# Mutating a minibinder against Raoultella Csy4

The target is a CRISPR-associated Csy4 family protein from Raoultella.

Target sequence: MDYYIEIKLIPRQSRSLPSLLSALFEKLFVALSAHRHGDIGLSLPAFKQTPGNVIRLHGQRYGLENLRLRVLLNDLSHYIWIGPATPVPDNVQYRHYRRVQLKTPHQRMKRYMKRRGAISADAPTGHRRQVATPTSDLPYIWIKNQALGRSFRMFIAAGDLSDTPTEGTFNHYGLSSTATVPFF

Starting binder sequence: SPLDELISIMEDFFLADSLTRKQLEFYKRVLLKEIKERREAAGGESEAERADTASVLERLKRLEAAFNAQ

Backbone model:
């Protein structure tokens, strides 16, 4: 995590901040899925009640440069500013940004199966309960899943600040429940 | 329709990152059994039911492809 690239979103009358966040994250999913190493993390320096208008990608310089963000984000060029790959400052703190997931599918399936009379010993067991987090207060981004053509809300929570980094892998949105990114 | 409802719930599991292979295979069997029963019912499938079944099968194919790609 030696370098970062900062992306600043610039909303205009034709394009809102939520719309820009959705478009950015959908494009990042494509690039980070193709990257496949899980070594590029994302931070949201302006994160509060919204994800904010500032996104940073953290990783090794060549990994960040190989994302070719100016090409990837060319159709957003009027609405964004993309900084150069820049060294992370000395003496920074660390935190993770994680996706928070909803519990709704299990209850909906349970009702469906009961209504259809399909409750049986053959039903899959050991479903992990999703940990309920109060999602009404969490910022989210609308994401369209390209494979299914379906949209969903991706809720994001920021972890506590630490003086010590935690290593790990990041998902295809640059998020992790364990791996930290520099915060500054 | 009941078929549309089932495939929609399966898609919701996938989008929530909570769909396992065991769940996918089980719910797929339920879905296919219900399609078979619809087709074997007296009088067969109506034109509307055939369109619904075709739509649901296409969604199942996309879901399996997305699941296997991850």
């Amino acid at each position: 995590m030696d370098y970062y690239i900062e992306i600043k979103l610039i909303p205009r009358q034709s394009r809102s901040l939520p719309s820009l966040l959705s478009a950015l994250f959908e494009k990042l999913f494509v690039a980070l899925s193709a990257h496949r190493h899980g070594d590029i993390g994302l931070s949201l320096p302006a994160f509060k009640q919204t994800p904010g208008n500032v996104i940073r990608l953290h990783g090794q310089r060549y990994g960040l440069e190989n994302l070719r963000l100016r090409v990837l984000l060319n159709d957003l060029s009027h609405y964004i500013w993309i900084g150069p790959a820049t060294p992370v400052p000395d003496n920074v703190q660390y935190r993770h940004y994680r996706r928070v997931q909803l519990k709704t599918p299990h209850q909906r399936m349970k009702r469906y199966m009961k209504r259809r009379g399909a409750i049986s010993a053959d039903a899959p067991t050991g479903h992990r309960r999703q940990v309920a987090t109060p999602t009404s207060d969490l910022p989210y981004i609308w994401i369209k899943n390209q494979a299914l053509g379906r949209s969903f809300r991706m809720f994001i929570a920021a972890g506590d600040l630490s003086d010590t980094p935690t290593e790990g892998t990041f998902n295809h949105y640059g998020l992790s429940s364990t791996a930290t990114v520099p915060f500054f | 329709s009941p078929l549309d409802e089932l495939i929609s719930i399966m898609e919701d599991f996938f989008l929530a990152d909570s769909l396992t292979r065991k769940q996918l295979e089980f719910y797929k069997r339920v879905l296919l059994k219900e399609i078979k029963e619809r087709r074997e019912a007296a009088g067969g499938e109506s034109e509307a039911e055939r369109a619904d079944t075709a739509s649901v099968l296409e969604r199942l194919k996309r879901l399996e492809a997305a699941f296997n790609a991850q």

All structures and binding effects described here were predicted by computation, and none was measured.

Round 1. The starting design received D12E/V30I. In the binder's first helix, D12 lay against target P105 and formed salt bridges with target R108 and R150, while V30, in the second helix, touched target M113. The modelled interaction got stronger, and this variant became the parent, the design on which further mutations were made. E12 kept P105 and the R108 bridge and now also rested against R108, though the R150 bridge was absent from this model. I30 stayed on M113. Slightly larger side chains of the same chemistry may have filled the interface better, but neither mutation could be credited alone.

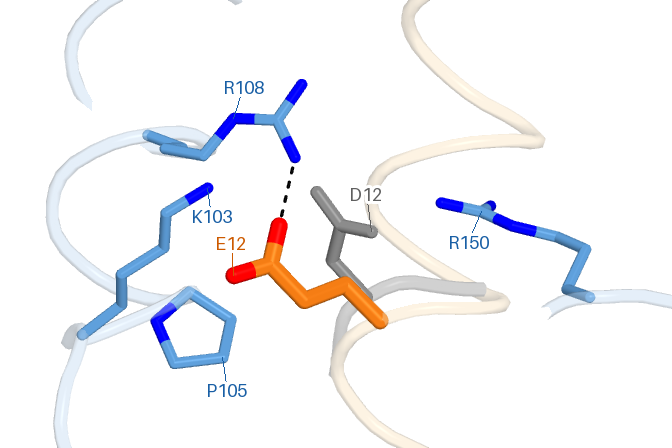
D12E is shown with the old side chain in gray, the new one in orange, and target K103, P105, R108 and R150 in blue. In every panel, a dashed line is a polar contact in that particular model; the text counts only contacts that most of the models share.

Round 2. D17S changed a binder loop residue that only grazed target R99 and N171. The variant was a poorer predicted binder and was set aside. S17 made no lasting contact with the target. The aspartate's negative charge may have attracted R99 even without a close salt bridge.

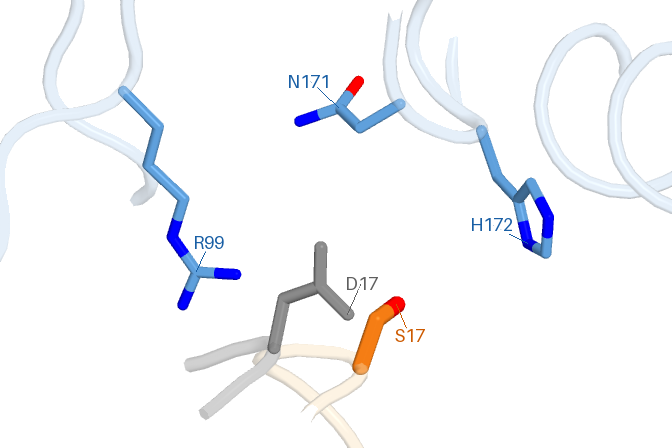
D17S is shown near target R99, N171 and H172.

Round 3. I9S/E11Y altered the binder's first helix, where I9 nestled among target R108, M109 and Y112, and E11 touched target L148 and formed a salt bridge with R150. The pair was computed to be highly unfavorable, so the parent stayed. No reliable binding pose emerged from which to read new contacts. Losing a hydrophobic anchor, a charge pair or both was a plausible cause.

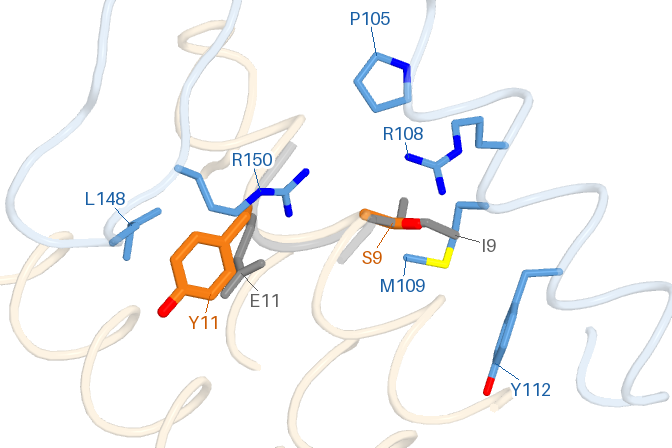
I9S/E11Y is overlaid on the parent's pose, with target P105, R108, M109, Y112, L148 and R150.

Round 4. P2A replaced a proline at the start of the first helix that touched target R116 and hydrogen-bonded through its backbone to target Y112. Predicted binding was essentially unchanged, and P2 was retained. A2 preserved the backbone bond but lost R116, while binder S8 gained a hydrogen bond to target R108. The proline ring therefore seemed dispensable.

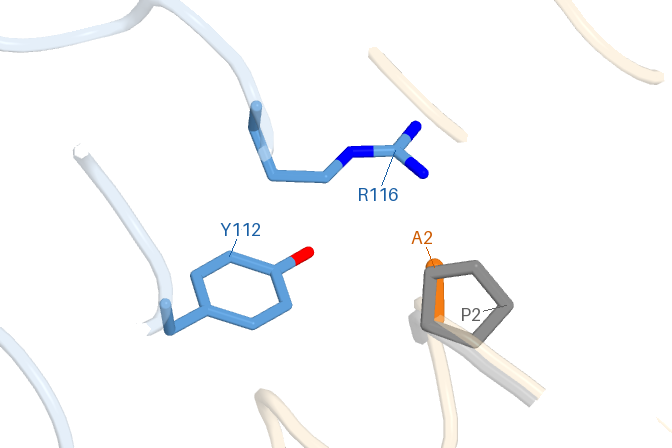
P2A is shown beside target Y112 and R116.

Round 5. D17Q returned to the loop aspartate that brushed target R99 and N171. The result was inferior by the score and was not kept. Q17 nevertheless lay against target N171 and H172 and hydrogen-bonded to the H172 backbone, and binder I9 picked up target P105. These added contacts did not explain the decline. Like serine, however, glutamine removed a negative charge near R99, which may have mattered more.

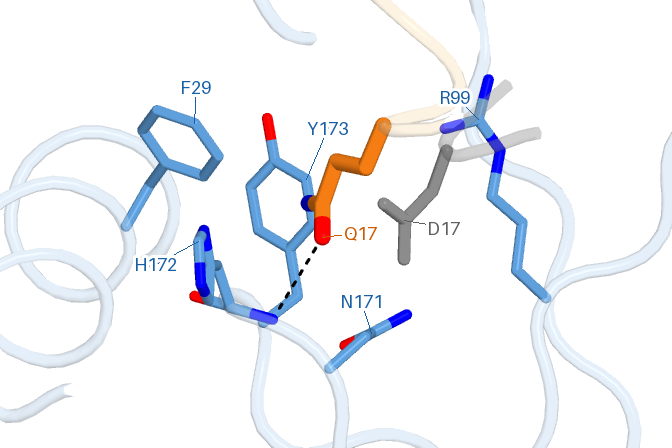
D17Q is shown with target F29, R99, N171, H172 and Y173.

Round 6. L15I/E34D/A66F placed a mutation in each binder helix. L15 sat among target N145, L148 and F152, with its backbone hydrogen-bonded to target R99. E34 hydrogen-bonded to target Y112, and A66 scarcely reached target A147 and L148. The modelled interaction became much weaker, and the parent was kept. The variant could not be placed on the target with confidence. Isoleucine, which branches nearer the backbone, may have fitted the leucine's site badly, although the shorter acid or bulky phenylalanine could also have contributed.

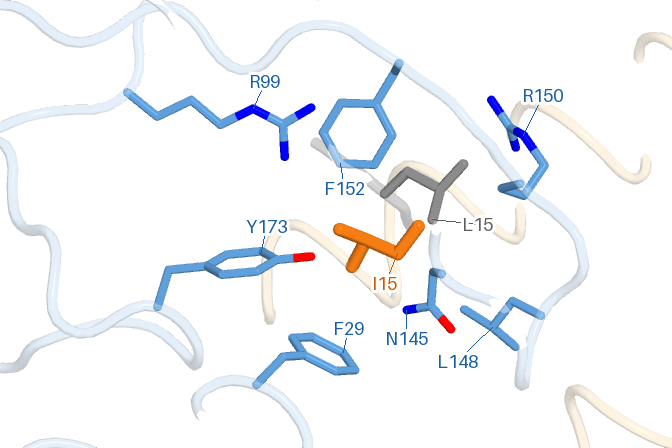
L15I is shown among target residues including R99, N145, L148, R150 and F152.

Round 7. The next mutations were D4E/A16N/Q23E. Binder D4 had no stable target partner, A16 at the end of the first helix made a backbone hydrogen bond to target Q101, and Q23 in the second helix touched target P124. This combination was a better predicted binder and became the parent. N16 fitted against target Q101, L102 and P105 and hydrogen-bonded to the L102 backbone. E23 kept P124 and added a salt bridge to target R129, while E4 remained unengaged. The new polar contacts at 16 and 23 were the likelier contributors, though their effects were not separated.

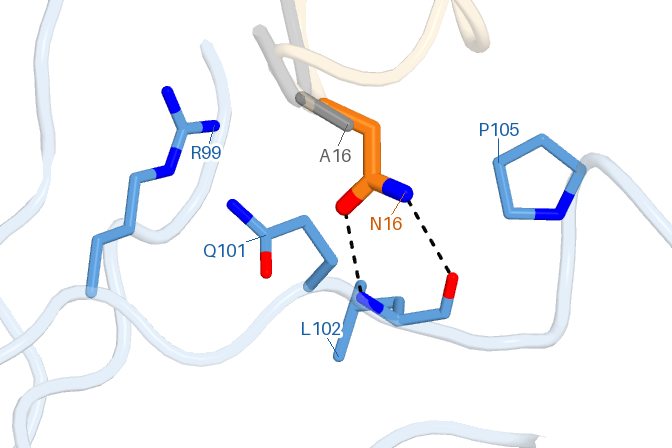
A16N is shown with target R99, Q101, L102 and P105.

Round 8. E12D restored the original aspartate. In this parent, binder E12 leaned on target P105 and R108 and formed salt bridges with both R108 and R150. The reversal proved far inferior by the score, so E12 stayed. D12 held both bridges and P105 but no longer lay along R108, and binder N16 lost its contacts with L102 and P105, including the hydrogen bond. Glutamate's extra methylene group apparently let the charges pair while the end of the helix remained seated.

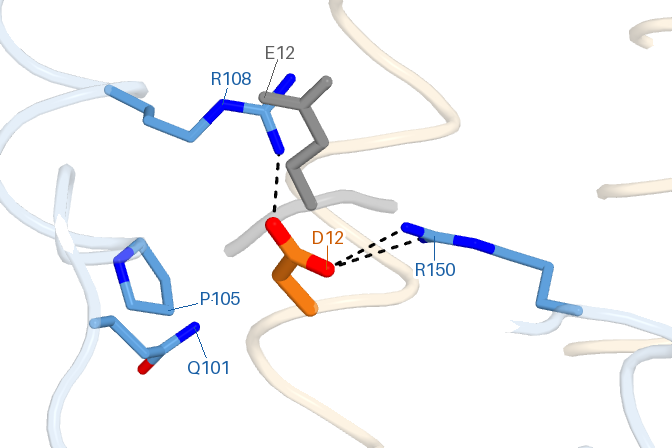
E12D is shown with target Q101, P105, R108 and R150.

Round 9. F13I exchanged an aromatic residue in the first helix that contacted target P105, H106 and M109. The mutation was computed to be favorable and was carried forward. I13 touched the same residues, and binder E23 gained a hydrogen bond to H106. A more compact hydrophobic side chain may have covered this patch while leaving E23 room to approach the histidine.

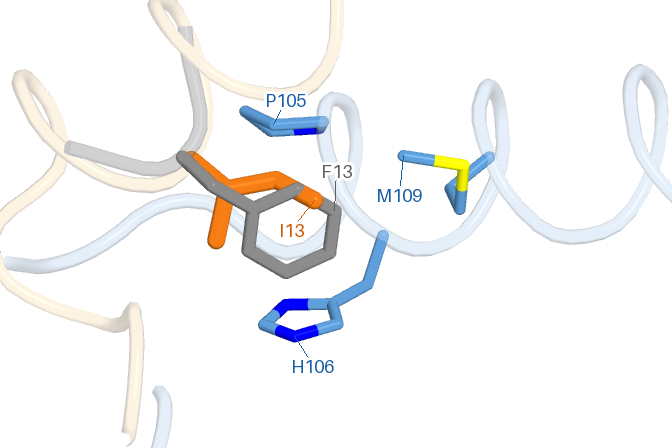
F13I is shown against target P105, H106 and M109.

Round 10. I13E/D17R changed the new isoleucine, which rested on target P105, H106 and M109, and the loop aspartate, which by now hydrogen-bonded to target Q101. A much poorer predicted binder resulted, and both mutations were dropped. E13 kept P105 and formed a salt bridge with target R128 but left H106 and M109. R17 bonded to Q101 through its backbone and brought positive charge close to target R99. Binder R29 gained a bridge to target D122, whereas binder L15 lost target R150 and binder E23 lost its bond to H106. The new bridges probably could not offset lost hydrophobic contact, charge repulsion or both.

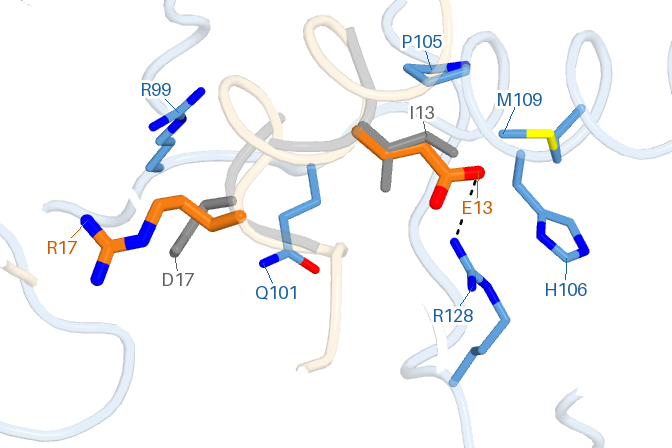
I13E/D17R is shown with target R99, Q101, P105, H106, M109 and R128.

Round 11. E34R reversed the charge of a second-helix residue that hydrogen-bonded to target Y112 and formed a salt bridge with target R116. The modelled interaction stayed about as strong, and the parent was unchanged. R34 lost both bonds and sat near the like-charged R116, so the contacts did not account for this tolerance. Perhaps these polar bonds offered little advantage over contact with water.

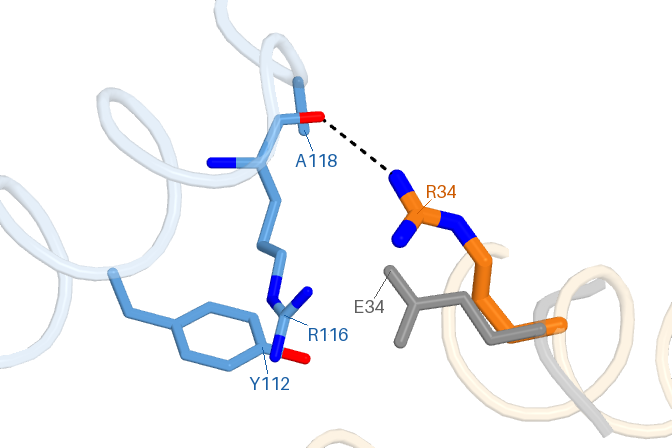
E34R is shown near target Y112, R116 and A118.

Round 12. L6K/Y27V involved the binder's first two helices, with L6 touching target M109 and Y112, and Y27 touching target M109 and M113. The computed effect was strongly unfavorable, and the variant was discarded. Its pose was too uncertain to assign contacts. Putting a charge against this largely nonpolar surface, or shrinking the side chain that covered the methionines, could each have disrupted the fit.

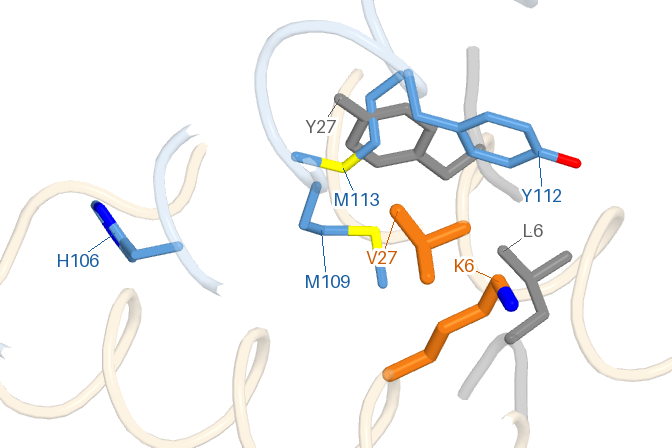
L6K/Y27V is shown with target H106, M109, Y112 and M113.

Round 13. E5Q/L15G/E34Y came next. Binder E5 lay on target Y112 and paired with R115. L15 contacted target N145, L148, R150 and F152, plus R99 through its backbone, and E34 bonded to target Y112 and R116. The modelled interaction weakened sharply, leaving the parent in place. No dependable pose was found. Glycine was a natural suspect, since it removes the leucine side chain and tends to destabilize helices, but it was not tested alone.

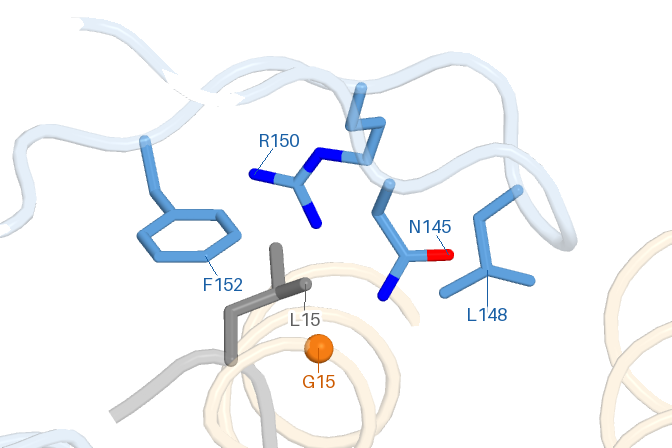
L15G is shown with target N145, L148, R150 and F152.

Round 14. E5N/E11D/D17H replaced three acidic binder residues. E5 touched target Y112 and bridged to R115, E11 lay along target L148 and R150 and bridged to the latter, and D17 hydrogen-bonded to target Q101. By the score this variant was far inferior, and it went no further. N5 kept only Y112, D11 retained L148 and the bridge but no longer lay along R150, and H17 bonded to Q101 through its backbone. Binder S8 and E12 also lost their bonds to R150, although binder E23 gained one to the backbone of target G126. A loosened network around R150 may have added to the cost of removing two negative charges.

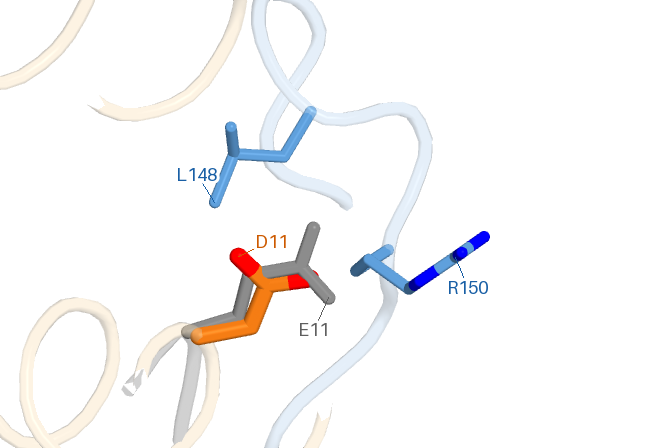
E11D is shown beside target L148 and R150.

Round 15. S8E changed a first-helix serine that hydrogen-bonded to target R150 through both side chain and backbone. The mutation was computed to be roughly neutral, so S8 remained. E8 kept the backbone bond and formed a salt bridge with target R108, while binder F26 gained contact with target S120. Exchanging one arginine partner for another appeared to be an even trade.

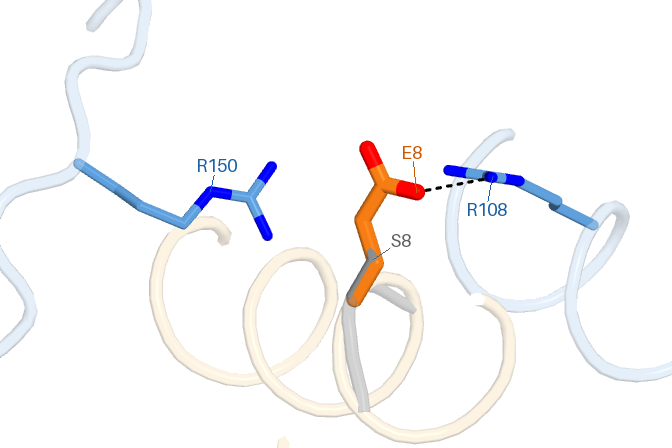
S8E is shown with target R108 and R150.

The best design overall was the parent established in round 9, carrying D4E/D12E/F13I/A16N/Q23E/V30I. It was a far better predicted binder than the starting design, and its interface was modelled with confidence.

Final binder sequence: SPLEELISIMEEIFLNDSLTRKELEFYKRILLKEIKERREAAGGESEAERADTASVLERLKRLEAAFNAQ

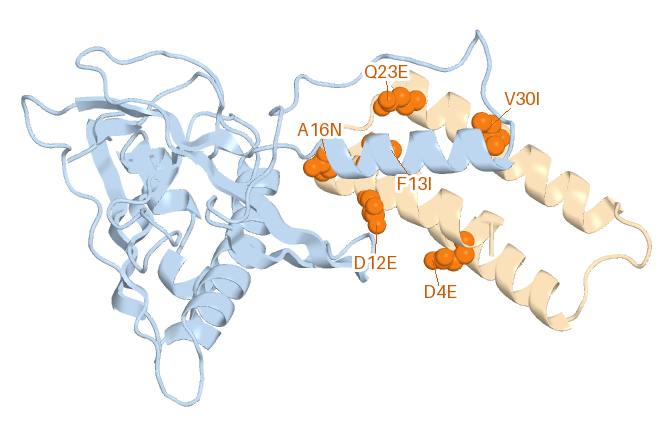
The whole final complex is shown with the target in pale blue, the binder in pale orange, and side chains that differ from the start as orange spheres.

For this target, the predictions favored hydrophobic cover on two patches. Binder L6, I9, I13, Y27 and I30 covered the target helix from P105 to M113, with isoleucine preferred to phenylalanine at 13. Binder F14, L15 and L63 gathered around target L148. Charged, polar or smaller replacements at 6, 9 and 27, glutamate at 13, and both replacements of L15 looked best avoided, although that evidence came entirely from combined mutations.

Around these patches, the predictions favored acids facing the target's arginines. The clearest cases were glutamate rather than aspartate at binder position 12 and aspartate rather than a neutral residue at 17. Keeping E5 and E11 and adopting N16 and E23 had less direct support, while binder positions 2, 8 and 34 tolerated the single mutations tried. Extra hydrogen bonds or salt bridges did not reliably improve predicted binding, which seemed to depend more on side chains whose length and shape let their neighbours stay in contact.